# Antibody recognition of photosystem II extrinsic protein U

The target, photosystem II extrinsic protein U from Synechocystis sp.: ELNAVDAKLTTDFGQKIDLNNSDIRDFRGLRGFYPNLASEIIKNAPYDTVEEVLDIPGLSETQKSRLEANLGSFTVTEPSIELTSGDDRINPGVY

The starting antibody Fv: VH: QVQLVQSGAEVKKPGASVKVSCKASGYTFTDDPINWVRQAPGQGLEWMGWILAKFGITDYAQKVQGRVTMTADTSTSTAYMDLRSLRSDDTAVYYCARVNDDLGGQVMDVWGQGTTVTVSS VL: DIVMTQTPLSLSVTPGQPASISCKSSQSLLNSNGNNDLYWYLQKPGQPPQLLIYEVSNRFSGVPDRFSGSGSGTDFTLKISRVEAEDVGIYYCMQLLQGRATFGQGTKVEIK

This is the structural model for those sequences.
Amino acid sequence: ELNAVDAKLTTDFGQKIDLNNSDIRDFRGLRGFYPNLASEIIKNAPYDTVEEVLDIPGLSETQKSRLEANLGSFTVTEPSIELTSGDDRINPGVY
Amino acid sequence: QVQLVQSGAEVKKPGASVKVSCKASGYTFTDDPINWVRQAPGQGLEWMGWILAKFGITDYAQKVQGRVTMTADTSTSTAYMDLRSLRSDDTAVYYCARVNDDLGGQVMDVWGQGTTVTVSS
Amino acid sequence: DIVMTQTPLSLSVTPGQPASISCKSSQSLLNSNGNNDLYWYLQKPGQPPQLLIYEVSNRFSGVPDRFSGSGSGTDFTLKISRVEAEDVGIYYCMQLLQGRATFGQGTKVEIK
């Protein structure tokens, strides 16, 4: 029998990136996103739907194509209220 | 045509600092990161870090963290790598390289000519 | 850091003969999209490195089709089907999985 802890430890495959709350490093696994496109996504947050990411102004045709191809990797949730936040998502220099 | 032109060779004493420049032309400088890679004599390539000027973002290799600062001047399309507290094992050719965003992120397709830094007593 | 190990470190090849270079990583290079973040560079004598292959098997613009890459996970191979004099230099594999590049030690290819 497999309990919930064992099931959690056996897979993290397909975990989605939250366009409103994930930091720039979460995009490192997506080809063509880090750091350029990831920075654009974060700077243009928040989004109400995943598809709104396609409306970021100034993206190259390649960047738009990358977004379209990877919409299934994304989710949106309520933006976290970070009272001091501003740049934590882009400048995660503290580990 | 995309081109990166680096500053000239430097000779330094241990404990000094060196600042290497990398001037870009032929593309929009702020759109793509500039990486710095060094090569000690007779040795392989060692990545040092990158800077993305558009958003003021850097990431440094662990080995040089604390001794290196990468900056950019967008008005002159020039990236800089400042390495402090030099040691003899910092003797190397230092390259800057532009990332080609279309090839999946940190793929360096255009390289500068290299800058030889010699650290000797 | 992800350690990249190349074999052999030196290779002496008769012109027109094949060459094969192995690159092994200390951990899988498979990203969340199912792609492997493995790249090949050539540094010809007296020149900066130049890109040959990106993401395992894709030839960069202007790279002859005698160069091919293959592999997945931790084991990757660069093959040159017929080595020519202009192929002399040091070949490096590079990983990029976590946005922090590391290179193999290099494989020097010479004509004998």
């Amino acid at each position: 029998e497999l309990n919930a802890v064992d099931a959690k430890l056996t897979t993290d495959f397909g975990q989605k990136i939250d366009l409103n709350n994930s930091d720039i490093r979460d995009f490192r696994g997506l080809r063509g996103f880090y750091p350029n496109l990831a920075s654009e996504i974060i700077k243009n947050a928040p989004y109400d739907t995943v598809e709104e990411v396609l409306d970021i102004p100034g993206l190259s045709e390649t960047q738009k194509s990358r977004l379209e191809a990877n919409l299934g990797s994304f989710t949106v949730t309520e933006p976290s209220i970070e009272l001091t936040s501003g740049d934590d998502r882009i400048n995660p220099g503290v580990y | 045509q995309v081109q990166l032109v680096q500053s000239g060779a430097e000779v330094k004493k241990p404990g000094a600092s060196v600042k290497v420049s990398c001037k870009a032309s032929g593309y929009t400088f702020t759109d793509d990161p500039i990486n710095w890679v060094r090569q000690a004599p007779g040795q392989g390539l060692e990545w040092m870090g990158w800077i993305l000027a558009k958003f003021g973002i850097t990431d440094y290799a662990q080995k040089v963290q604390g001794r290196v600062t990468m900056t950019a001047d967008t008005s002159t399309s020039t990236a800089y790598m400042d390495l402090r507290s030099l040691r003899s094992d910092d003797t190397a050719v230092y390259y800057c390289a532009r990332v080609n965003d279309d090839l999946g992120g940190q793929v360096m397709d255009v390289w500068g000519q290299g800058t030889t830094v010699t650290v000797s007593s | 850091d992800i350690v990249m190990t190349q074999t052999p470190l030196s290779l002496s090849v008769t012109p027109g003969q094949p060459a094969s270079i192995s690159c092994k990583s200390s951990q899988s290079l498979l990203n969340s999209n199912g792609n492997n973040d493995l790249y090949w560079y050539l540094q010809k004598p007296g020149q900066p490195p130049q890109l040959l292959i990106y993401e395992v098997s894709n030839r960069f613009s202007g790279v002859p089709d005698r160069f091919s890459g293959s592999g997945s996970g931790t084991d990757f191979t660069l093959k040159i089907s017929r080595v020519e004099a202009e192929d002399v230099g040091i070949y490096y594999c590079m990983q990029l999985l976590q946005g922090r590049a590391t290179f193999g030690q290099g494989t020097k290819v010479e004509i004998k």

Numbering is sequential along each chain. Antibody residues are prefixed VH or VL, and unprefixed residues belong to the target.

The site centers on Y34 and P35, where a loop enters a helix. Before them lies an arginine-rich stretch (R25, R28, R31), and after them a polar helical face (N36, S39, E40, K43). Other helices contribute R66 and I90. Initially, VH W50 rests against Y34 and P35, while salt bridges join VH K54 to E40 and VL E55 to R31.

All structures and binding outcomes here are computational predictions, not measurements. Each step modifies the best design so far, called the working design.

## 1. VH D101H

With VH D101H in CDR-H3, the antibody is predicted to associate about as readily as the starting design. The aspartate lies against N36, whereas histidine leans on Q63 and forms a backbone hydrogen bond to R66. Hydrogen bonds from VL to R28 and G29 disappear, perhaps offsetting the new contacts. The aspartate stays.

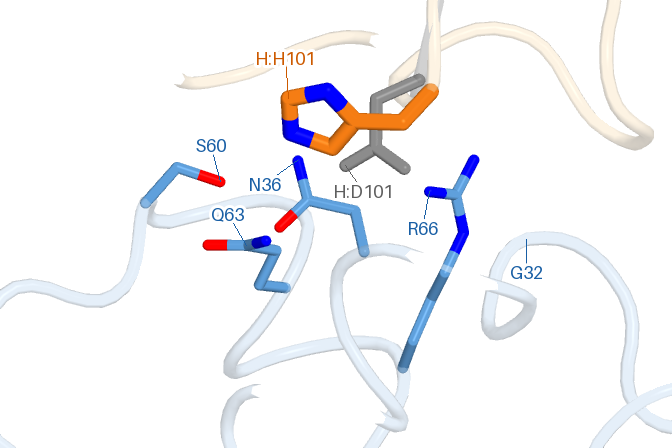
VH D101H near N36, Q63 and R66, with the old side chain gray, the new one orange and target residues blue. These views use one predicted model apiece and draw its polar contacts as dashes; the text goes by what most predictions agree on, which may be fewer bonds.

## 2. VH G105Y and VL E55W

Combining VH G105Y in CDR-H3 with VL E55W in CDR-L2 is a predicted loss for binding. Beforehand, the glycine grazes G32 and Y34, and the glutamate pairs with R31. The variant cannot be placed reliably, so crowding and the missing charge are only possible explanations. Both substitutions are dropped.

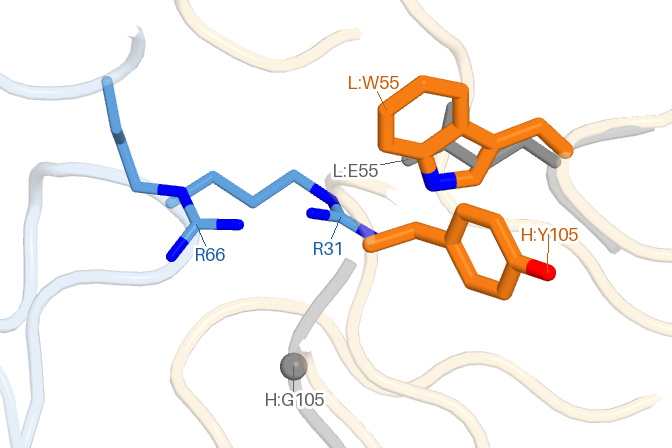
VL E55W and VH G105Y with R31 and R66, the old binder superimposed on the new pose.

## 3. VH D102L

VH D102L in CDR-H3 is expected to leave complex formation essentially unaffected. Aspartate only brushes T62 and R66, and leucine only T62, suggesting that neither contributes much in this pose. The working design is unchanged.

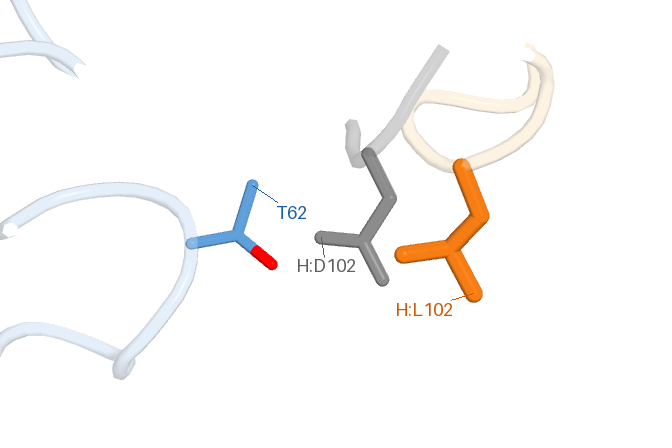
VH D102L beside T62.

## 4. VH F55H

The CDR-H2 variant VH F55H is modelled to associate about as readily as the working design. Phenylalanine lies across S39, E40 and K43. Histidine keeps the packing with S39 and K43 and hydrogen-bonds to E40, so either ring appears to suit this polar face. Phenylalanine is retained.

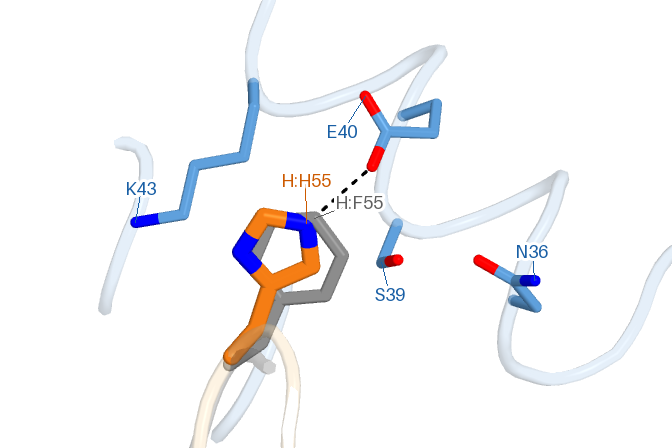
VH F55H with N36, S39, E40 and K43.

## 5. VH Q106Y and VL N31L

VH Q106Y in CDR-H3, together with VL N31L in CDR-L1, is a predicted gain for binding. Glutamine packs only against P35, while tyrosine covers both Y34 and P35, as befits a flat ring meeting aromatic and proline surfaces. The leucine remains peripheral, skimming R28 and G29 where asparagine skimmed G29.

The pose shifts: VH W50 gains a hydrogen bond to Y34, and salt bridges form from VH D59 to R25 and from VL D37 to R28. Neither substitution can be credited alone, and both enter the working design.

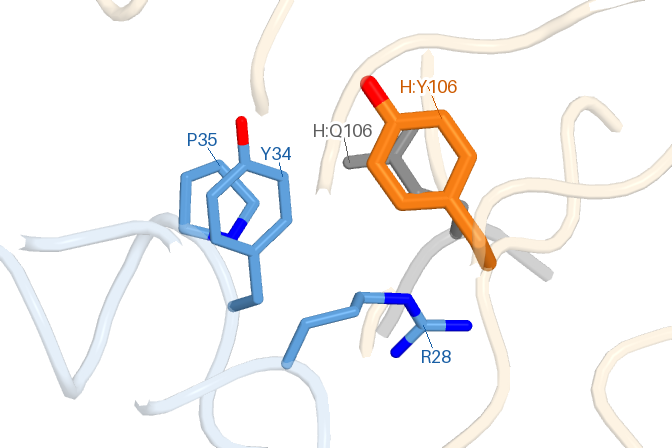
VH Q106Y with R28, Y34 and P35.

## 6. VH I57D and VH G104L

VH I57D in CDR-H2 and VH G104L in CDR-H3 are together expected to disfavor complex formation. Isoleucine rests on K43 and I90; aspartate keeps I90 and hydrogen-bonds to S39 and N91. Leucine trades the glycine's main-chain hydrogen bond with G32 for a backbone bond to R31 and packing against R66.

The antibody moves, and VH D101 loses the salt bridge and backbone hydrogen bond it makes to R66 in the working design. The added bulk may displace it, though this step cannot separate the substitutions. The pair is rejected.

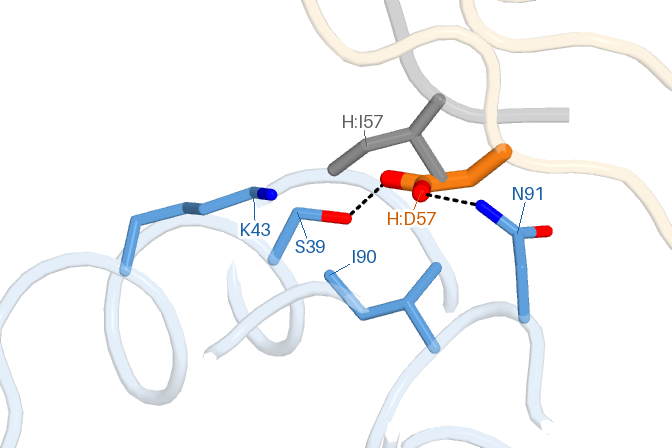
VH I57D among S39, K43, I90 and N91.

## 7. VH L103E and VL N33D

With VH L103E in CDR-H3 and VL N33D in CDR-L1, the antibody is predicted to associate less readily than the working design. The aspartate turns a glancing contact with R31 into a salt bridge, but the glutamate loses the leucine's backbone hydrogen bond to that arginine. The pose also shifts, breaking bonds to R25, G32 and Y34, which may outweigh the new ion pair. Neither substitution is kept.

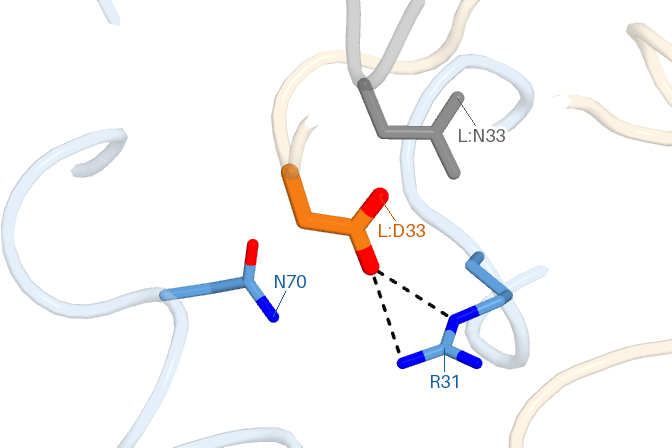
VL N33D with R31 and N70.

## 8. VH D102F

VH D102F is a computed loss for binding. Aspartate scarcely reaches R66, and phenylalanine only grazes T62 and R66, so local contacts explain little. The cost may lie elsewhere, since VH G104 loses its bond with G32 and VL L96 its packing against R28 and Y34. The working design stands.

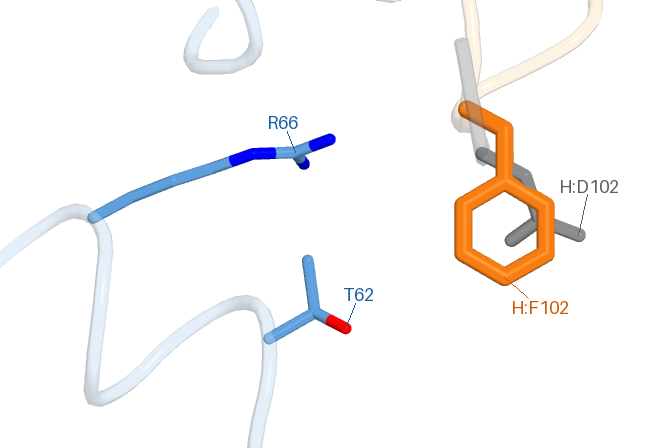
VH D102F beside T62 and R66.

## 9. VL L96N

VL L96N in CDR-L3 is predicted to disfavor complex formation. Leucine nestles against R28 and Y34 and makes a backbone hydrogen bond to R28, whereas asparagine holds no stable contact. VH Y106 also loses its packing with Y34, and VH W50 its hydrogen bond. A nonpolar side chain here seems to support the whole cluster, and leucine stays.

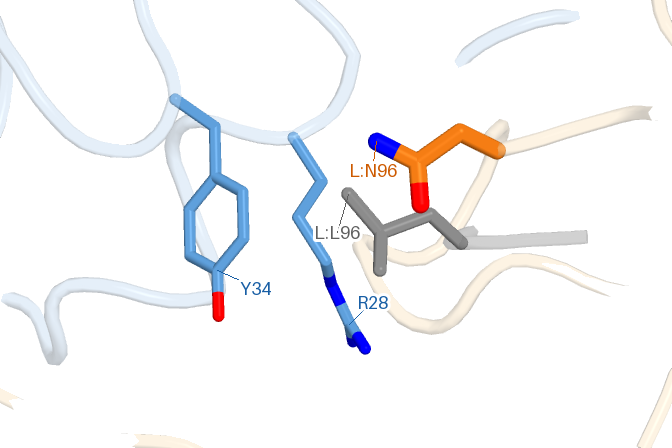
VL L96N with R28 and Y34.

## 10. VH P33S

The CDR-H1 variant VH P33S is expected to associate less readily than the working design. Proline sits against P35 and N36, which the smaller serine hardly reaches. New contacts elsewhere apparently fail to replace the ring's packing or rigidity. Proline is retained.

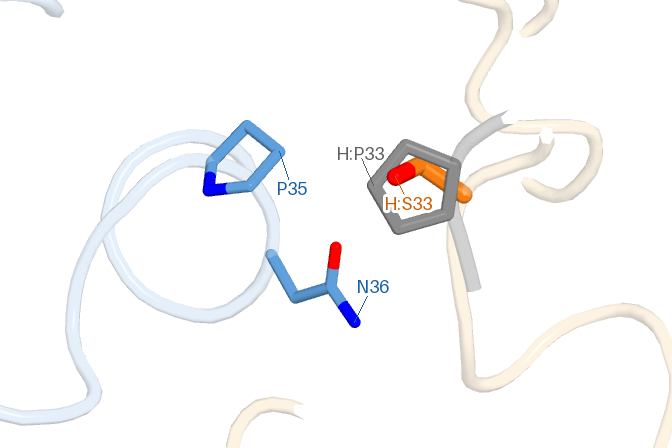
VH P33S beside P35 and N36.

## 11. VH Y106F and VL L97P

VH Y106F, paired with VL L97P in CDR-L3, is predicted to be binding-neutral. Phenylalanine covers Y34 and P35 as tyrosine does, suggesting that the ring matters more than the hydroxyl, although the second substitution could mask a difference. Proline gains a backbone hydrogen bond to R28, which leucine only brushed, but R28 loses its salt bridge with VL D37. The pair is not adopted.

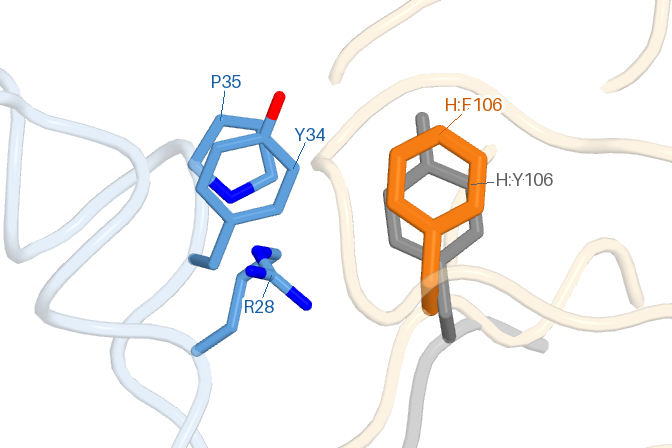
VH Y106F with R28, Y34 and P35.

## 12. VH D101Y

VH D101Y is expected to strongly disfavor complex formation. The aspartate holds R66 through a salt bridge and a backbone hydrogen bond, and the tyrosine variant yields no trustworthy pose. Lost charge and added bulk are plausible causes. Histidine may have been tolerated in step 1 because it is smaller, or because that salt bridge had not yet formed. The aspartate stays.

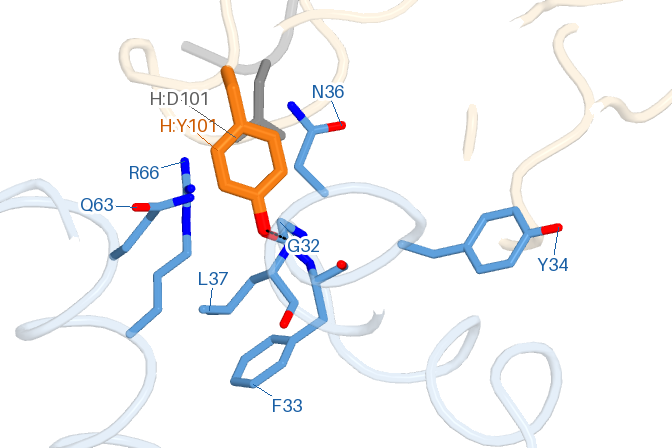
VH D101Y with surrounding target residues, including Y34, N36, Q63 and R66.

## 13. VH I57D

With VH I57D alone, the antibody is predicted to associate slightly more readily than the working design. Aspartate preserves the contact with I90, replaces packing against K43 with a salt bridge, and hydrogen-bonds to S39. This apparently suits the polar helix better, and it suggests that the loss in step 6 arose from VH G104L or from the combination. The substitution is carried forward.

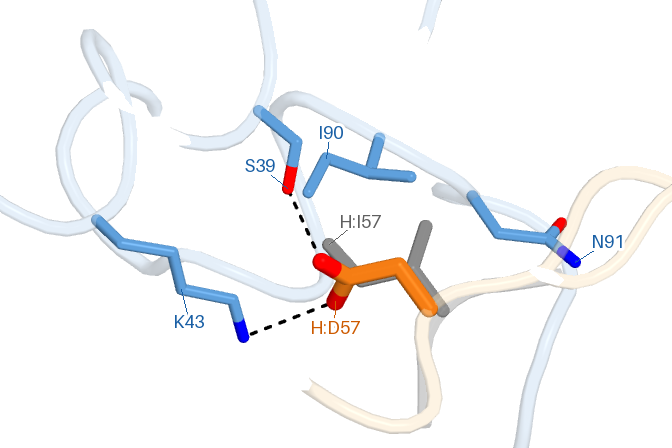
VH I57D with S39, K43, I90 and N91.

## 14. VL N33D

VL N33D alone is computed to be binding-neutral. Asparagine lightly touches G29 and R31, while aspartate packs against R31 and forms a salt bridge. The cost of shedding water may cancel that attraction. The loss in step 7 thus probably involves VH L103E, alone or in combination. Asparagine is retained.

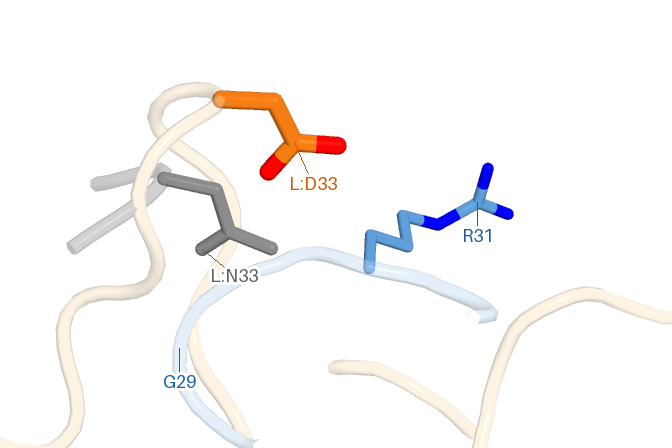
VL N33D beside G29 and R31.

## 15. VH D102F

VH D102F, now in the presence of VH D57, is predicted to slightly favor complex formation. A marginal contact with R66 becomes a backbone hydrogen bond, with no evident packing by the ring. The same substitution was unfavorable in step 8, so its effect seems to depend on context, in a way the contacts do not explain. It is carried forward.

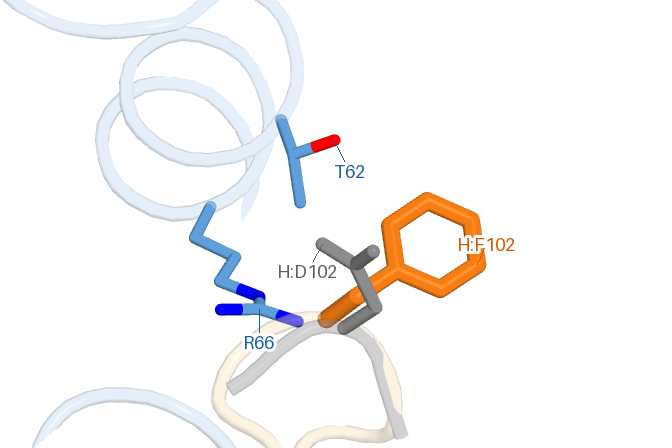
VH D102F with T62 and R66.

## The resulting design

The best design overall carries VH I57D, VH D102F, VH Q106Y and VL N31L: VH: QVQLVQSGAEVKKPGASVKVSCKASGYTFTDDPINWVRQAPGQGLEWMGWILAKFGDTDYAQKVQGRVTMTADTSTSTAYMDLRSLRSDDTAVYYCARVNDFLGGYVMDVWGQGTTVTVSS VL: DIVMTQTPLSLSVTPGQPASISCKSSQSLLLSNGNNDLYWYLQKPGQPPQLLIYEVSNRFSGVPDRFSGSGSGTDFTLKISRVEAEDVGIYYCMQLLQGRATFGQGTKVEIK

Its predicted binding is far better than that of the starting design, with moderate confidence in the modelled interface.

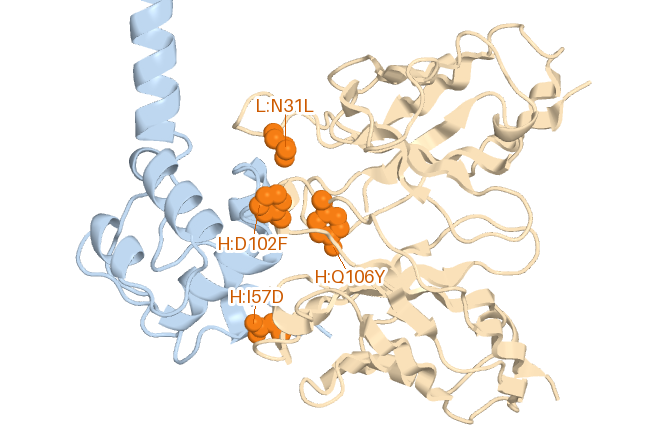
The final complex, with the target pale blue, the antibody pale orange and the substituted side chains as orange spheres.

## What the target asks of a binder

The predictions favor aromatic and nonpolar side chains around Y34 and P35: tryptophan at VH 50, tyrosine or perhaps phenylalanine at VH 106, proline at VH 33 and leucine at VL 96. Around this core they favor complementary charges, with VH D59 facing R25, VL D37 facing R28, VL E55 facing R31, VH D57 facing K43, VH D101 facing R66 and VH K54 facing E40. Several of these pairings are inferred from contacts alone. CDR-H3 adds backbone hydrogen bonds to R31, G32 and R66.

The predictions disfavor small polar replacements at VH 33 and VL 96, and especially tyrosine at VH 101. Bulk at VH G104 or VH G105 and an acid at VH 103 are also suspect, though each appears only in a paired substitution. An extra salt bridge does not guarantee a predicted gain, and new contacts seem most useful when they leave the existing ones intact.